Target, Imelysin-like domain-containing protein from a Cyclobacteriaceae bacterium: MGKRNFFTAMAIVFIAFWSCSTKPAPPTGQDGEGAMEAWKGLDDFHQLMATSFHPYHDSANVAPAKKLAGEMAVSASRWAQEKLPSRVDNDKVRQLLKDLESKAQALGDLVEVGDDPAIGESLTSLHDTFHLLQEAWKGDRE
Starting binder, a 70-residue minibinder: SSKEELEKFVREIEELGEEYLAGKIKYDKYIEELQKRKAEFEKKFPPGSEEVKFMKREVKRVLREVYQNR

Predicted starting complex, target first:
């Protein structure tokens, strides 16, 4: 293809968060004291990760990942900047969050070039890093 | 200068892509290094500047080339 203009419109793709709501309902009437501690960044990213990954895993459909890549990068960046709950406040978790943010940004870059195998590979790598964060939240295995 | 920073950035990400294609670094390392260089570049120029827009376009170009040749 020929050279594109130097001042091409920015390729920021925010997948819309419209009123088409597939979000789970928030818990009602509970507080997050001690044993009920929640990790908001994990919960927020989990919704995006599941919505993007399952169609790919189940039927090789990367369309949801393309729609959500921008939002996942924003969510990962915000999560990486949150104050960590005490049980995951360690250098390993901080590194995993940096890795997650990096991989989410990489996915955002790849969806704009349109290669489905690359998107699938990137999405899988992102999913694997997210899984490690879920495991860290569970603590050591009992 | 701006021009020197842009040329250096482009050379570095092209070399990084070549290292990946040659098998000298693995995929996760390639992506980590690429995103680190993007972040460092973004610190040097205002958000939304023409330099940042050009950087983002070159990253997409190099990624496309890397993917087509792996």
């Amino acid at each position: 293809m020929g050279k594109r203009n130097f001042f091409t419109a920015m390729a920021i793709v925010f997948i819309a968060f419209w009123s088409c709501s597939t979000k789970p309902a928030p818990p009602t009437g509970q507080d997050g004291e001690g044993a009920m501690e929640a990790w908001k960044g994990l919960d927020d990213f989990h919704q995006l990760m599941a919505t993007s990954f399952h169609p790919y895993h189940d039927s090789a459909n990367v369309a949801p990942a393309k729609k959500l890549a921008g939002e996942m990068a924003v969510s990962a960046s915000r999560w990486a900047q949150e104050k960590l709950p005490s049980r995951v406040d360690n250098d390993k978790v901080r590194q995993l969050l940096k890795d997650l943010e990096s991989k989410a940004q990489a996915l955002g870059d790849l969806v704009e070039v349109g290669d489905d195998p690359a998107i699938g590979e990137s999405l899988t790598s992102l999913h694997d890093t997210f899984h490690l964060l879920q495991e860290a939240w569970k603590g050591d295995r009992e | 200068s701006s021009k020197e920073e842009l040329e250096k950035f482009v050379r570095e990400i092209e070399e990084l892509g070549e290292e990946y294609l040659a098998g000298k670094i693995k995929y996760d390392k390639y992506i980590e290094e690429l995103q680190k260089r993007k972040a460092e570049f973004e610190k040097k120029f205002p958000p939304g500047s023409e330099e940042v827009k050009f950087m983002k376009r070159e990253v997409k170009r190099v990624l496309r080339e890397v993917y087509q040749n792996r």

Every structure and every change in binding here is computed; nothing has been measured.

### Leu63Asp

Our first parent is the starting binder itself. The replacement is Leu63Asp, in the binder's third helix, trading an oily side chain for a negatively charged one. What does Leu63 touch beforehand? We can't say, because the model doesn't settle on a trustworthy placement of this parent against the target.

The predicted affinity flag for Leu63Asp reads down, by a plain margin. The parent stays as it is. The variant has no dependable placement either, so no contact explains the drop. A reasonable inference is that this position prefers an oily side chain to a charged one.

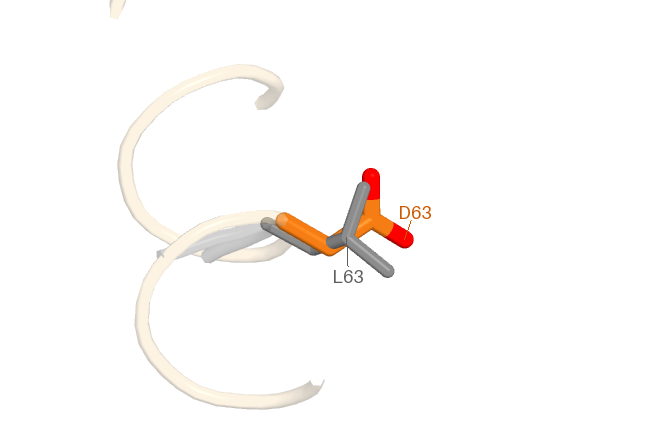
Leu63Asp, with the old side chain in gray and the new one in orange; target residues would be blue, but none is close enough to be drawn. These views use one predicted model apiece and draw its polar contacts as dashes; the description keeps to bonds found in a majority of the models.

### Lys60Asn

Same parent, same helix, three residues earlier. Lys60Asn removes a long, positively charged side chain and puts in a short, neutral, polar one. Again, the parent's placement is too uncertain to tell us what Lys60 touches.

The Lys60Asn change seems to do nothing: predicted binding is about level with the parent, and the replacement isn't carried forward. Asn60's contacts can't be read with confidence. Perhaps staying polar is enough in this background, but with both placements unsettled, that is a loose inference.

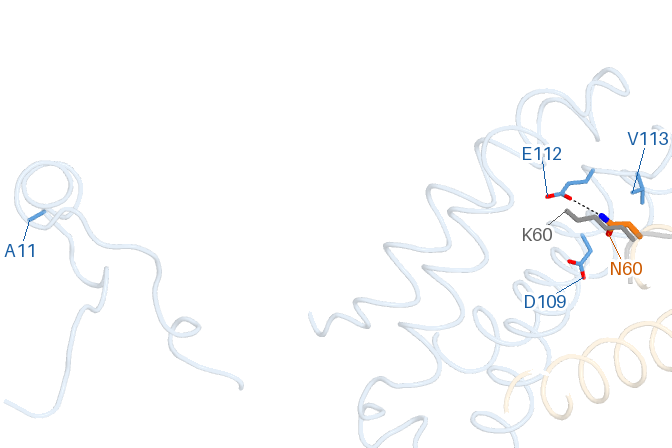
Lys60Asn, drawn with the target's Ala11, Asp109, Glu112 and Val113.

### Lys38Phe

Now to the binder's second helix. Lys38Phe replaces a positive charge with a bulky aromatic ring. The parent is still the starting binder, and Lys38's own contacts remain unknown.

This binder is likely looser than the parent, plainly so by prediction, and Lys38 stays. No reliable contacts emerge for Phe38. The ring is larger in girth and oily, but it gives up the charge, and that loss may be what counts here.

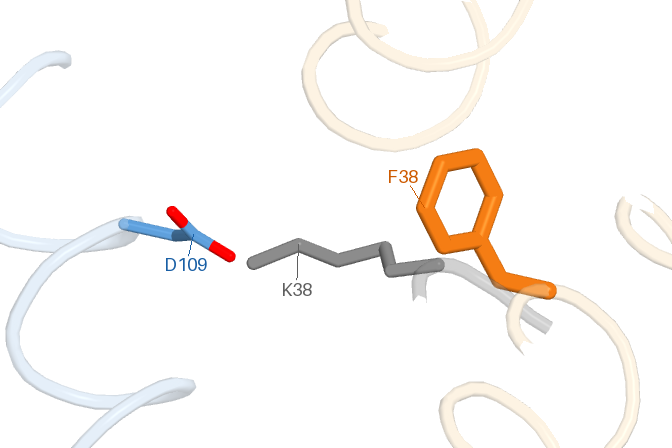
Lys38Phe, drawn with the target's Asp109.

### Gln35Phe/Tyr67Pro

Two replacements arrive together. Gln35Phe, in the second helix, swaps a polar side chain for an aromatic one. Tyr67Pro, near the end of the third helix, swaps an aromatic residue for proline. Neither old residue has contacts we can trust.

Relative to the parent, the pair probably binds worse, by a plain predicted margin. The parent is unchanged. The new contacts are unreadable too. Proline is generally a poor fit inside a helix, so it may contribute, but nothing here separates its effect from that of Phe35.

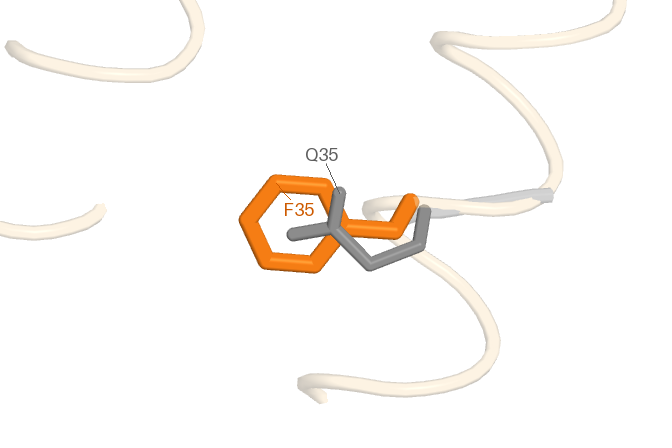
Gln35Phe from the double variant, with no target residue close enough to be drawn.

### Leu63Ser

Back to position 63, and still the starting binder as parent. Leu63Ser puts a small, polar side chain where the oily leucine was. As before, Leu63's contacts in this parent are unresolved.

The predicted affinity flag for Leu63Ser is down, again plainly, and leucine is kept. Ser63 has no dependable contacts to report. Serine carries no charge, so charge alone can't account for what we see at this position; losing oily surface is an inference that fits both Asp and Ser.

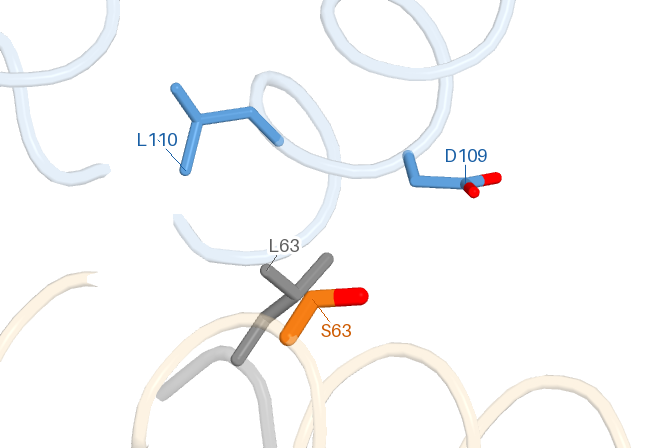
Leu63Ser, drawn with the target's Asp109 and Leu110.

### Gln35Tyr/Lys43Arg

Here is position 35 again, with a different aromatic. Gln35Tyr adds a ring with a hydroxyl group; Lys43Arg, later in the same helix, exchanges one positive charge for another. The old contacts of both residues are unknown.

The paired change seems to help, and the predicted gain is large. Both replacements are carried forward, so this becomes the parent.

Now the model gives a placement we can read. Tyr35 lies against the target's Ser102, Gln105 and Ala106 and hydrogen-bonds to the target's Asp109. Arg43 makes no lasting contact with the target. The likely reason is that tyrosine offers both a broad ring and a polar group, though strictly the gain belongs to the pair.

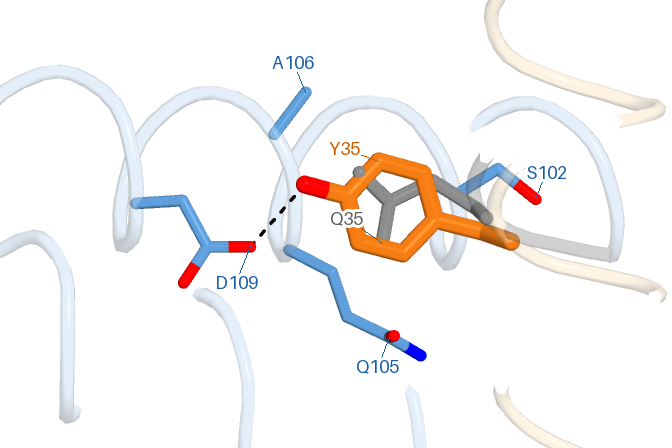
Gln35Tyr, drawn with the target's Ser102, Gln105, Ala106 and Asp109.

### Leu63Asn

With a readable parent, we can finally ask what Leu63 does: it rests against the target's Asp109. Leu63Asn keeps a side chain of similar size but makes it polar.

This binder is likely looser than the parent, and by a wide predicted margin. Leucine stays. The confident placement disappears, so there are no new contacts to trust. Asn is close to Leu in size, which points to polarity as the probable problem, in line with Asp and Ser at the same position.

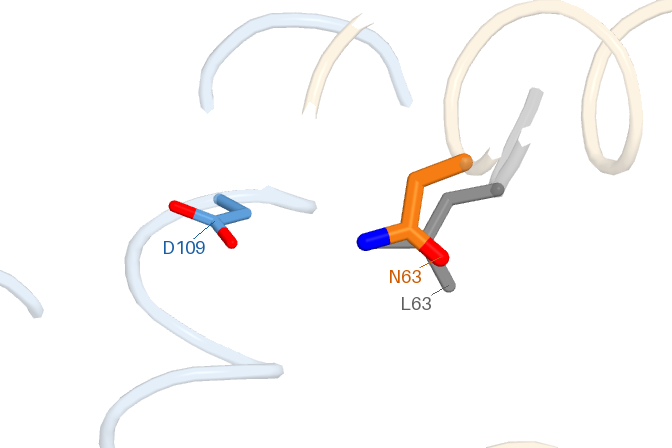
Leu63Asn, drawn with the target's Asp109.

### Tyr35Arg/Lys60Val

Two replacements on the same parent. Tyr35Arg gives up the ring that touches the target's Ser102, Gln105 and Ala106 and the hydrogen bond to its Asp109. Lys60Val gives up a positive charge that, in this parent, forms a salt bridge with the target's Glu112 and also touches its Asp109 and Val113.

Relative to the parent, this pair probably binds far worse. Neither replacement is kept, and the placement is no longer dependable. Arginine could in principle attract Asp109, but it has no aromatic ring, and valine can't pair with Glu112. Either loss could matter; the pair doesn't divide the blame.

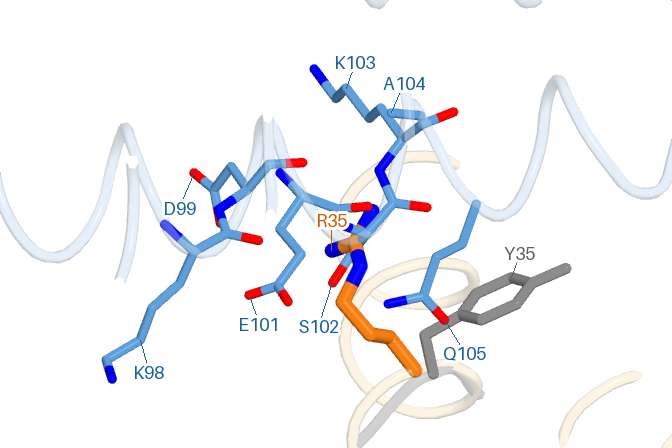
Tyr35Arg, drawn with the target's Lys98, Asp99, Glu101, Ser102, Lys103, Ala104 and Gln105.

### Lys38Tyr/Arg64Asp

Lys38Tyr puts an aromatic at position 38, where lysine only just reaches the target's Gln105. Arg64Asp, in the third helix, reverses the charge of a side chain that lies along the target's Val113.

The predicted affinity flag for the pair is down, and far down. The parent holds, and the variant's contacts can't be read. The charge reversal is a plausible cause, since acidic target residues, Asp109 and Glu112, lie in this region. Still, Lys38Phe also lost ground, so Tyr38 may share the cost.

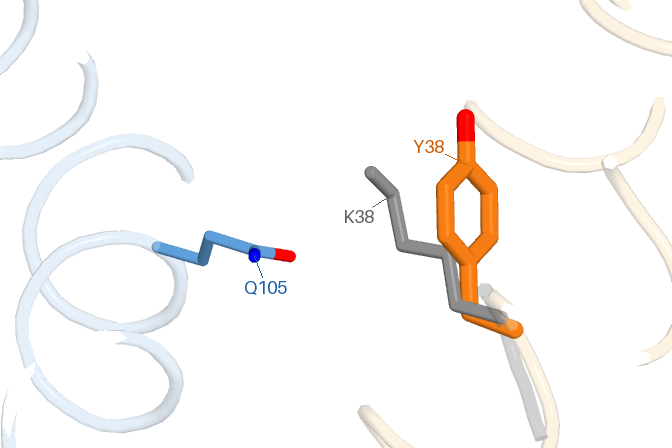
Lys38Tyr, drawn with the target's Gln105.

### Asp28Gln/Arg70Ala

Two salt bridges are at stake. Binder Asp28, in the second helix, pairs with the target's Lys103; binder Arg70, at the very end of the chain, pairs with the target's Glu121. Asp28Gln and Arg70Ala each remove the charge.

The change seems to hurt, with a large predicted loss, so both original residues remain. No trustworthy placement survives. Losing two opposite-charge pairs at once is a sensible explanation, but we can't tell which one matters more.

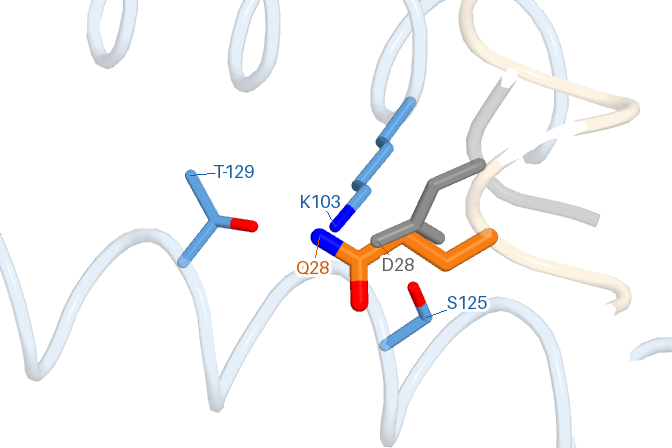
Asp28Gln, drawn with the target's Lys103, Ser125 and Thr129.

### Tyr35Phe/Arg64Lys

Both replacements look mild. Tyr35Phe keeps the ring but drops the hydroxyl, and with it the means to hydrogen-bond to the target's Asp109. Arg64Lys keeps the positive charge in the side chain lying against the target's Val113.

This binder is likely much looser than the parent, by prediction. Tyr35 and Arg64 stay. The new contacts are uncertain. The missing hydroxyl is a natural suspect, but Lys64 changes at the same time, so the suspicion isn't proof.

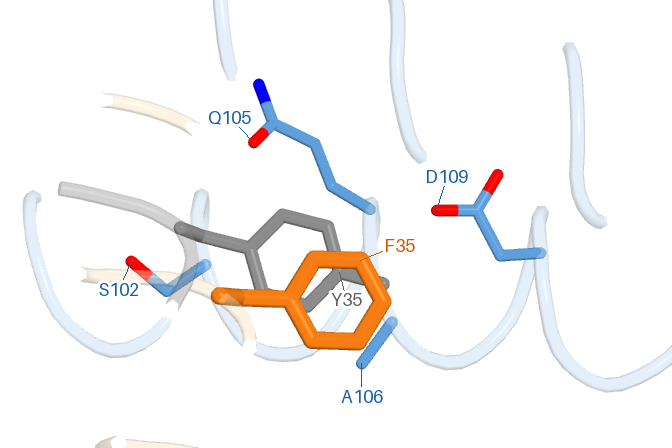
Tyr35Phe, drawn with the target's Ser102, Gln105, Ala106 and Asp109.

### Asp28Tyr/Tyr35Phe

Tyr35Phe returns in new company. Beside it, Asp28Tyr replaces the acid that pairs with the target's Lys103 with a neutral aromatic. The parent's Tyr35 still touches Ser102, Gln105 and Ala106 and hydrogen-bonds to Asp109, all on the target.

Relative to the parent, the pair probably binds far worse, and neither replacement moves on. Again there is no dependable placement. One charge pair and one hydroxyl go together, and either loss could weaken the predicted fit.

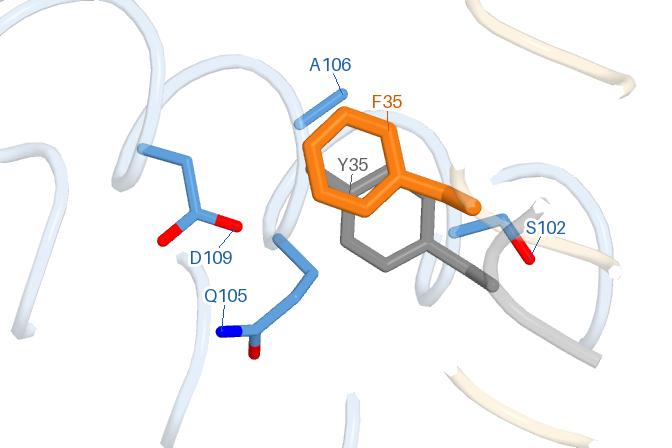
Tyr35Phe from the Asp28Tyr double variant, drawn with the target's Ser102, Gln105, Ala106 and Asp109.

### Tyr35Gln/Leu63Met

Tyr35Gln restores the starting residue at position 35, giving up the ring over the target's Ser102, Gln105 and Ala106. Leu63Met swaps one oily side chain for another, longer and more flexible, at the spot facing the target's Asp109.

The predicted affinity flag for this pair is down by a large margin, and the parent is unchanged. Its contacts are unreadable. Losing the aromatic ring is the likelier cause, since methionine stays oily, but methionine isn't tested alone.

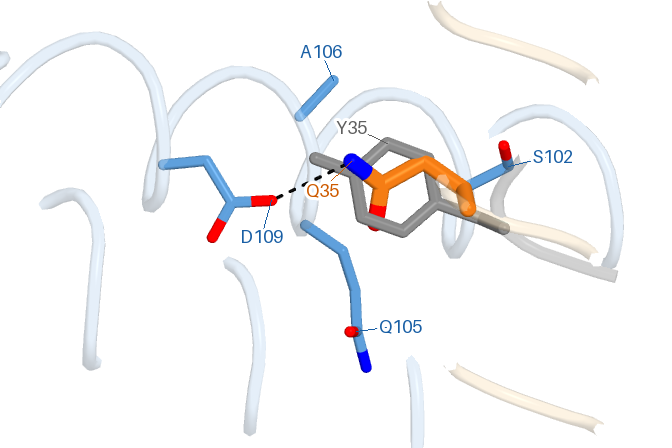
Tyr35Gln, drawn with the target's Ser102, Gln105, Ala106 and Asp109.

### Tyr27Phe/Arg70Lys

Tyr27, early in the second helix, touches the target's Ser125. Tyr27Phe removes its hydroxyl. Arg70Lys keeps the positive charge at the chain's end, where arginine pairs with the target's Glu121.

The change seems to do nothing: the prediction is about level, and the parent stays. This time the contacts are readable. Phe27 rests against the target's Leu110, Glu121 and Ser122. Lys70 makes no lasting contact, so the Glu121 salt bridge is gone, while binder Glu32 no longer crowds the target's Asp99, a like charge. Gains and losses may simply balance.

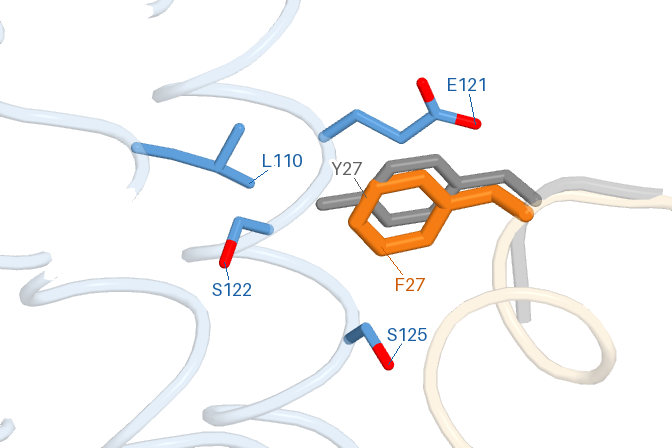
Tyr27Phe, drawn with the target's Leu110, Glu121, Ser122 and Ser125.

### Lys29Glu/Arg70Lys

Arg70Lys comes back, now with Lys29Glu, a charge reversal in the second helix. Lys29 has no lasting contact with the target; Arg70 has its salt bridge with the target's Glu121.

This binder is likely tighter than the parent, by a plain predicted margin. Both replacements are carried forward into a new parent. Yet neither Glu29 nor Lys70 holds a lasting target contact. Elsewhere, binder Tyr27 gains a hydrogen bond to the target's Ser122. That may help, but the contacts don't really explain the gain.

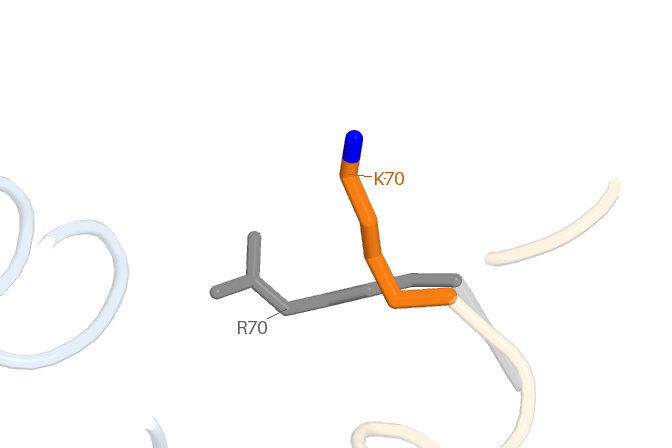
Arg70Lys, with no target residue close enough to be drawn.

### Tyr27Phe/Tyr35Gln

In this parent, Tyr27 touches the target's Leu110, Glu121, Ser122 and Ser125 and hydrogen-bonds to Ser122. Tyr35 keeps its familiar contacts with Ser102, Gln105, Ala106 and Asp109. Tyr27Phe drops a hydroxyl; Tyr35Gln drops a whole ring.

Relative to the parent, the pair probably binds far worse, and both tyrosines stay. Curiously, Gln35 is modelled touching the same residues, hydrogen bond included, and Phe27 loses only Ser125 and its hydrogen bond. Nearby, Asp28 loses its salt bridge with the target's Lys103, while Lys38 gains one with Asp109. The contact changes don't clearly account for so large a drop; losing Tyr35's ring is one possible reason.

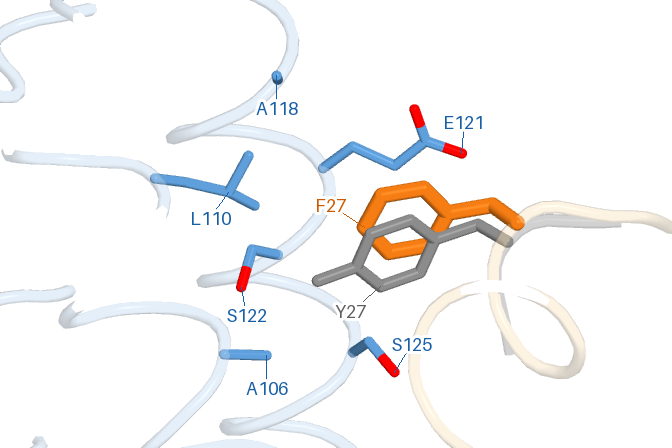
Tyr27Phe, drawn with the target's Ala106, Leu110, Ala118, Glu121, Ser122 and Ser125.

### Glu32Arg

A single replacement, in the second helix. Binder Glu32 sits close to the target's Asp99, negative beside negative. Glu32Arg reverses the binder's charge.

The predicted affinity flag for Glu32Arg is up, by a plain margin, and the replacement is kept. Arg32 forms a salt bridge with Asp99 and lies against the target's Gln95. Tyr27 loses its contacts with Glu121 and Ser122, so the gain isn't free. Turning a repulsion into an attraction is the likely reason, and here no second replacement clouds the reading.

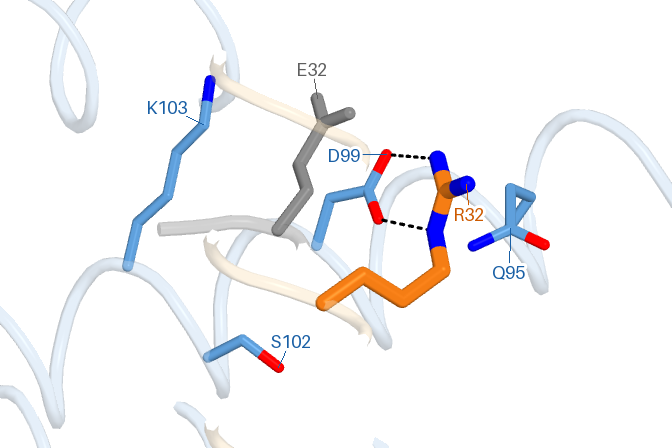
Glu32Arg, drawn with the target's Gln95, Asp99, Ser102 and Lys103.

### Where the design stands

That last variant is the best overall. It carries Lys29Glu, Glu32Arg, Gln35Tyr, Lys43Arg and Arg70Lys, and it is predicted to bind far better than the starting binder, in a placement the model is confident about.

Best design: SSKEELEKFVREIEELGEEYLAGKIKYDEYIRELYKRKAEFERKFPPGSEEVKFMKREVKRVLREVYQNK

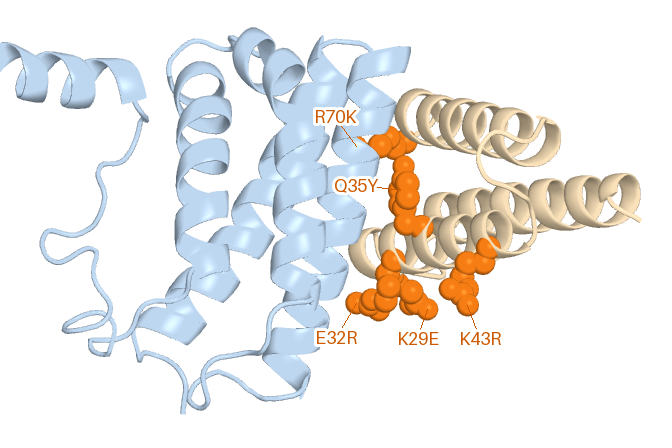
The whole final complex, with the target in pale blue, the binder in pale orange, and the side chains that differ from the start as orange spheres.

### What this target wants from a binder

The predictions favor a binder whose second and third helices mix oily and aromatic contacts with well-matched charges.

At position 35, they favor tyrosine. Every move away from it is predicted to cost a lot, though always alongside another replacement. At position 63, keep an oily residue: Asp, Ser and Asn each lose ground alone, and Met remains unresolved.

At position 32, the predictions favor a positive charge facing the target's Asp99, the clearest single lesson here. Lysine suits position 38 better than phenylalanine does. An acid at 28, facing Lys103, and positive charges at 60, 64 and 70, near Glu112, Val113 and Glu121, look sensible, but the large losses there come from paired replacements, and Lys60Asn alone was neutral in the starting binder. Lysine is acceptable at 70, where it regains the Glu121 salt bridge in the final model. An aromatic at 27 seems enough, with or without its hydroxyl.

What to avoid: polar or charged residues at 63, an acid beside Asp99, and an aromatic in place of Lys38. Be wary, too, of disturbing Tyr35 or removing several charge pairs at once.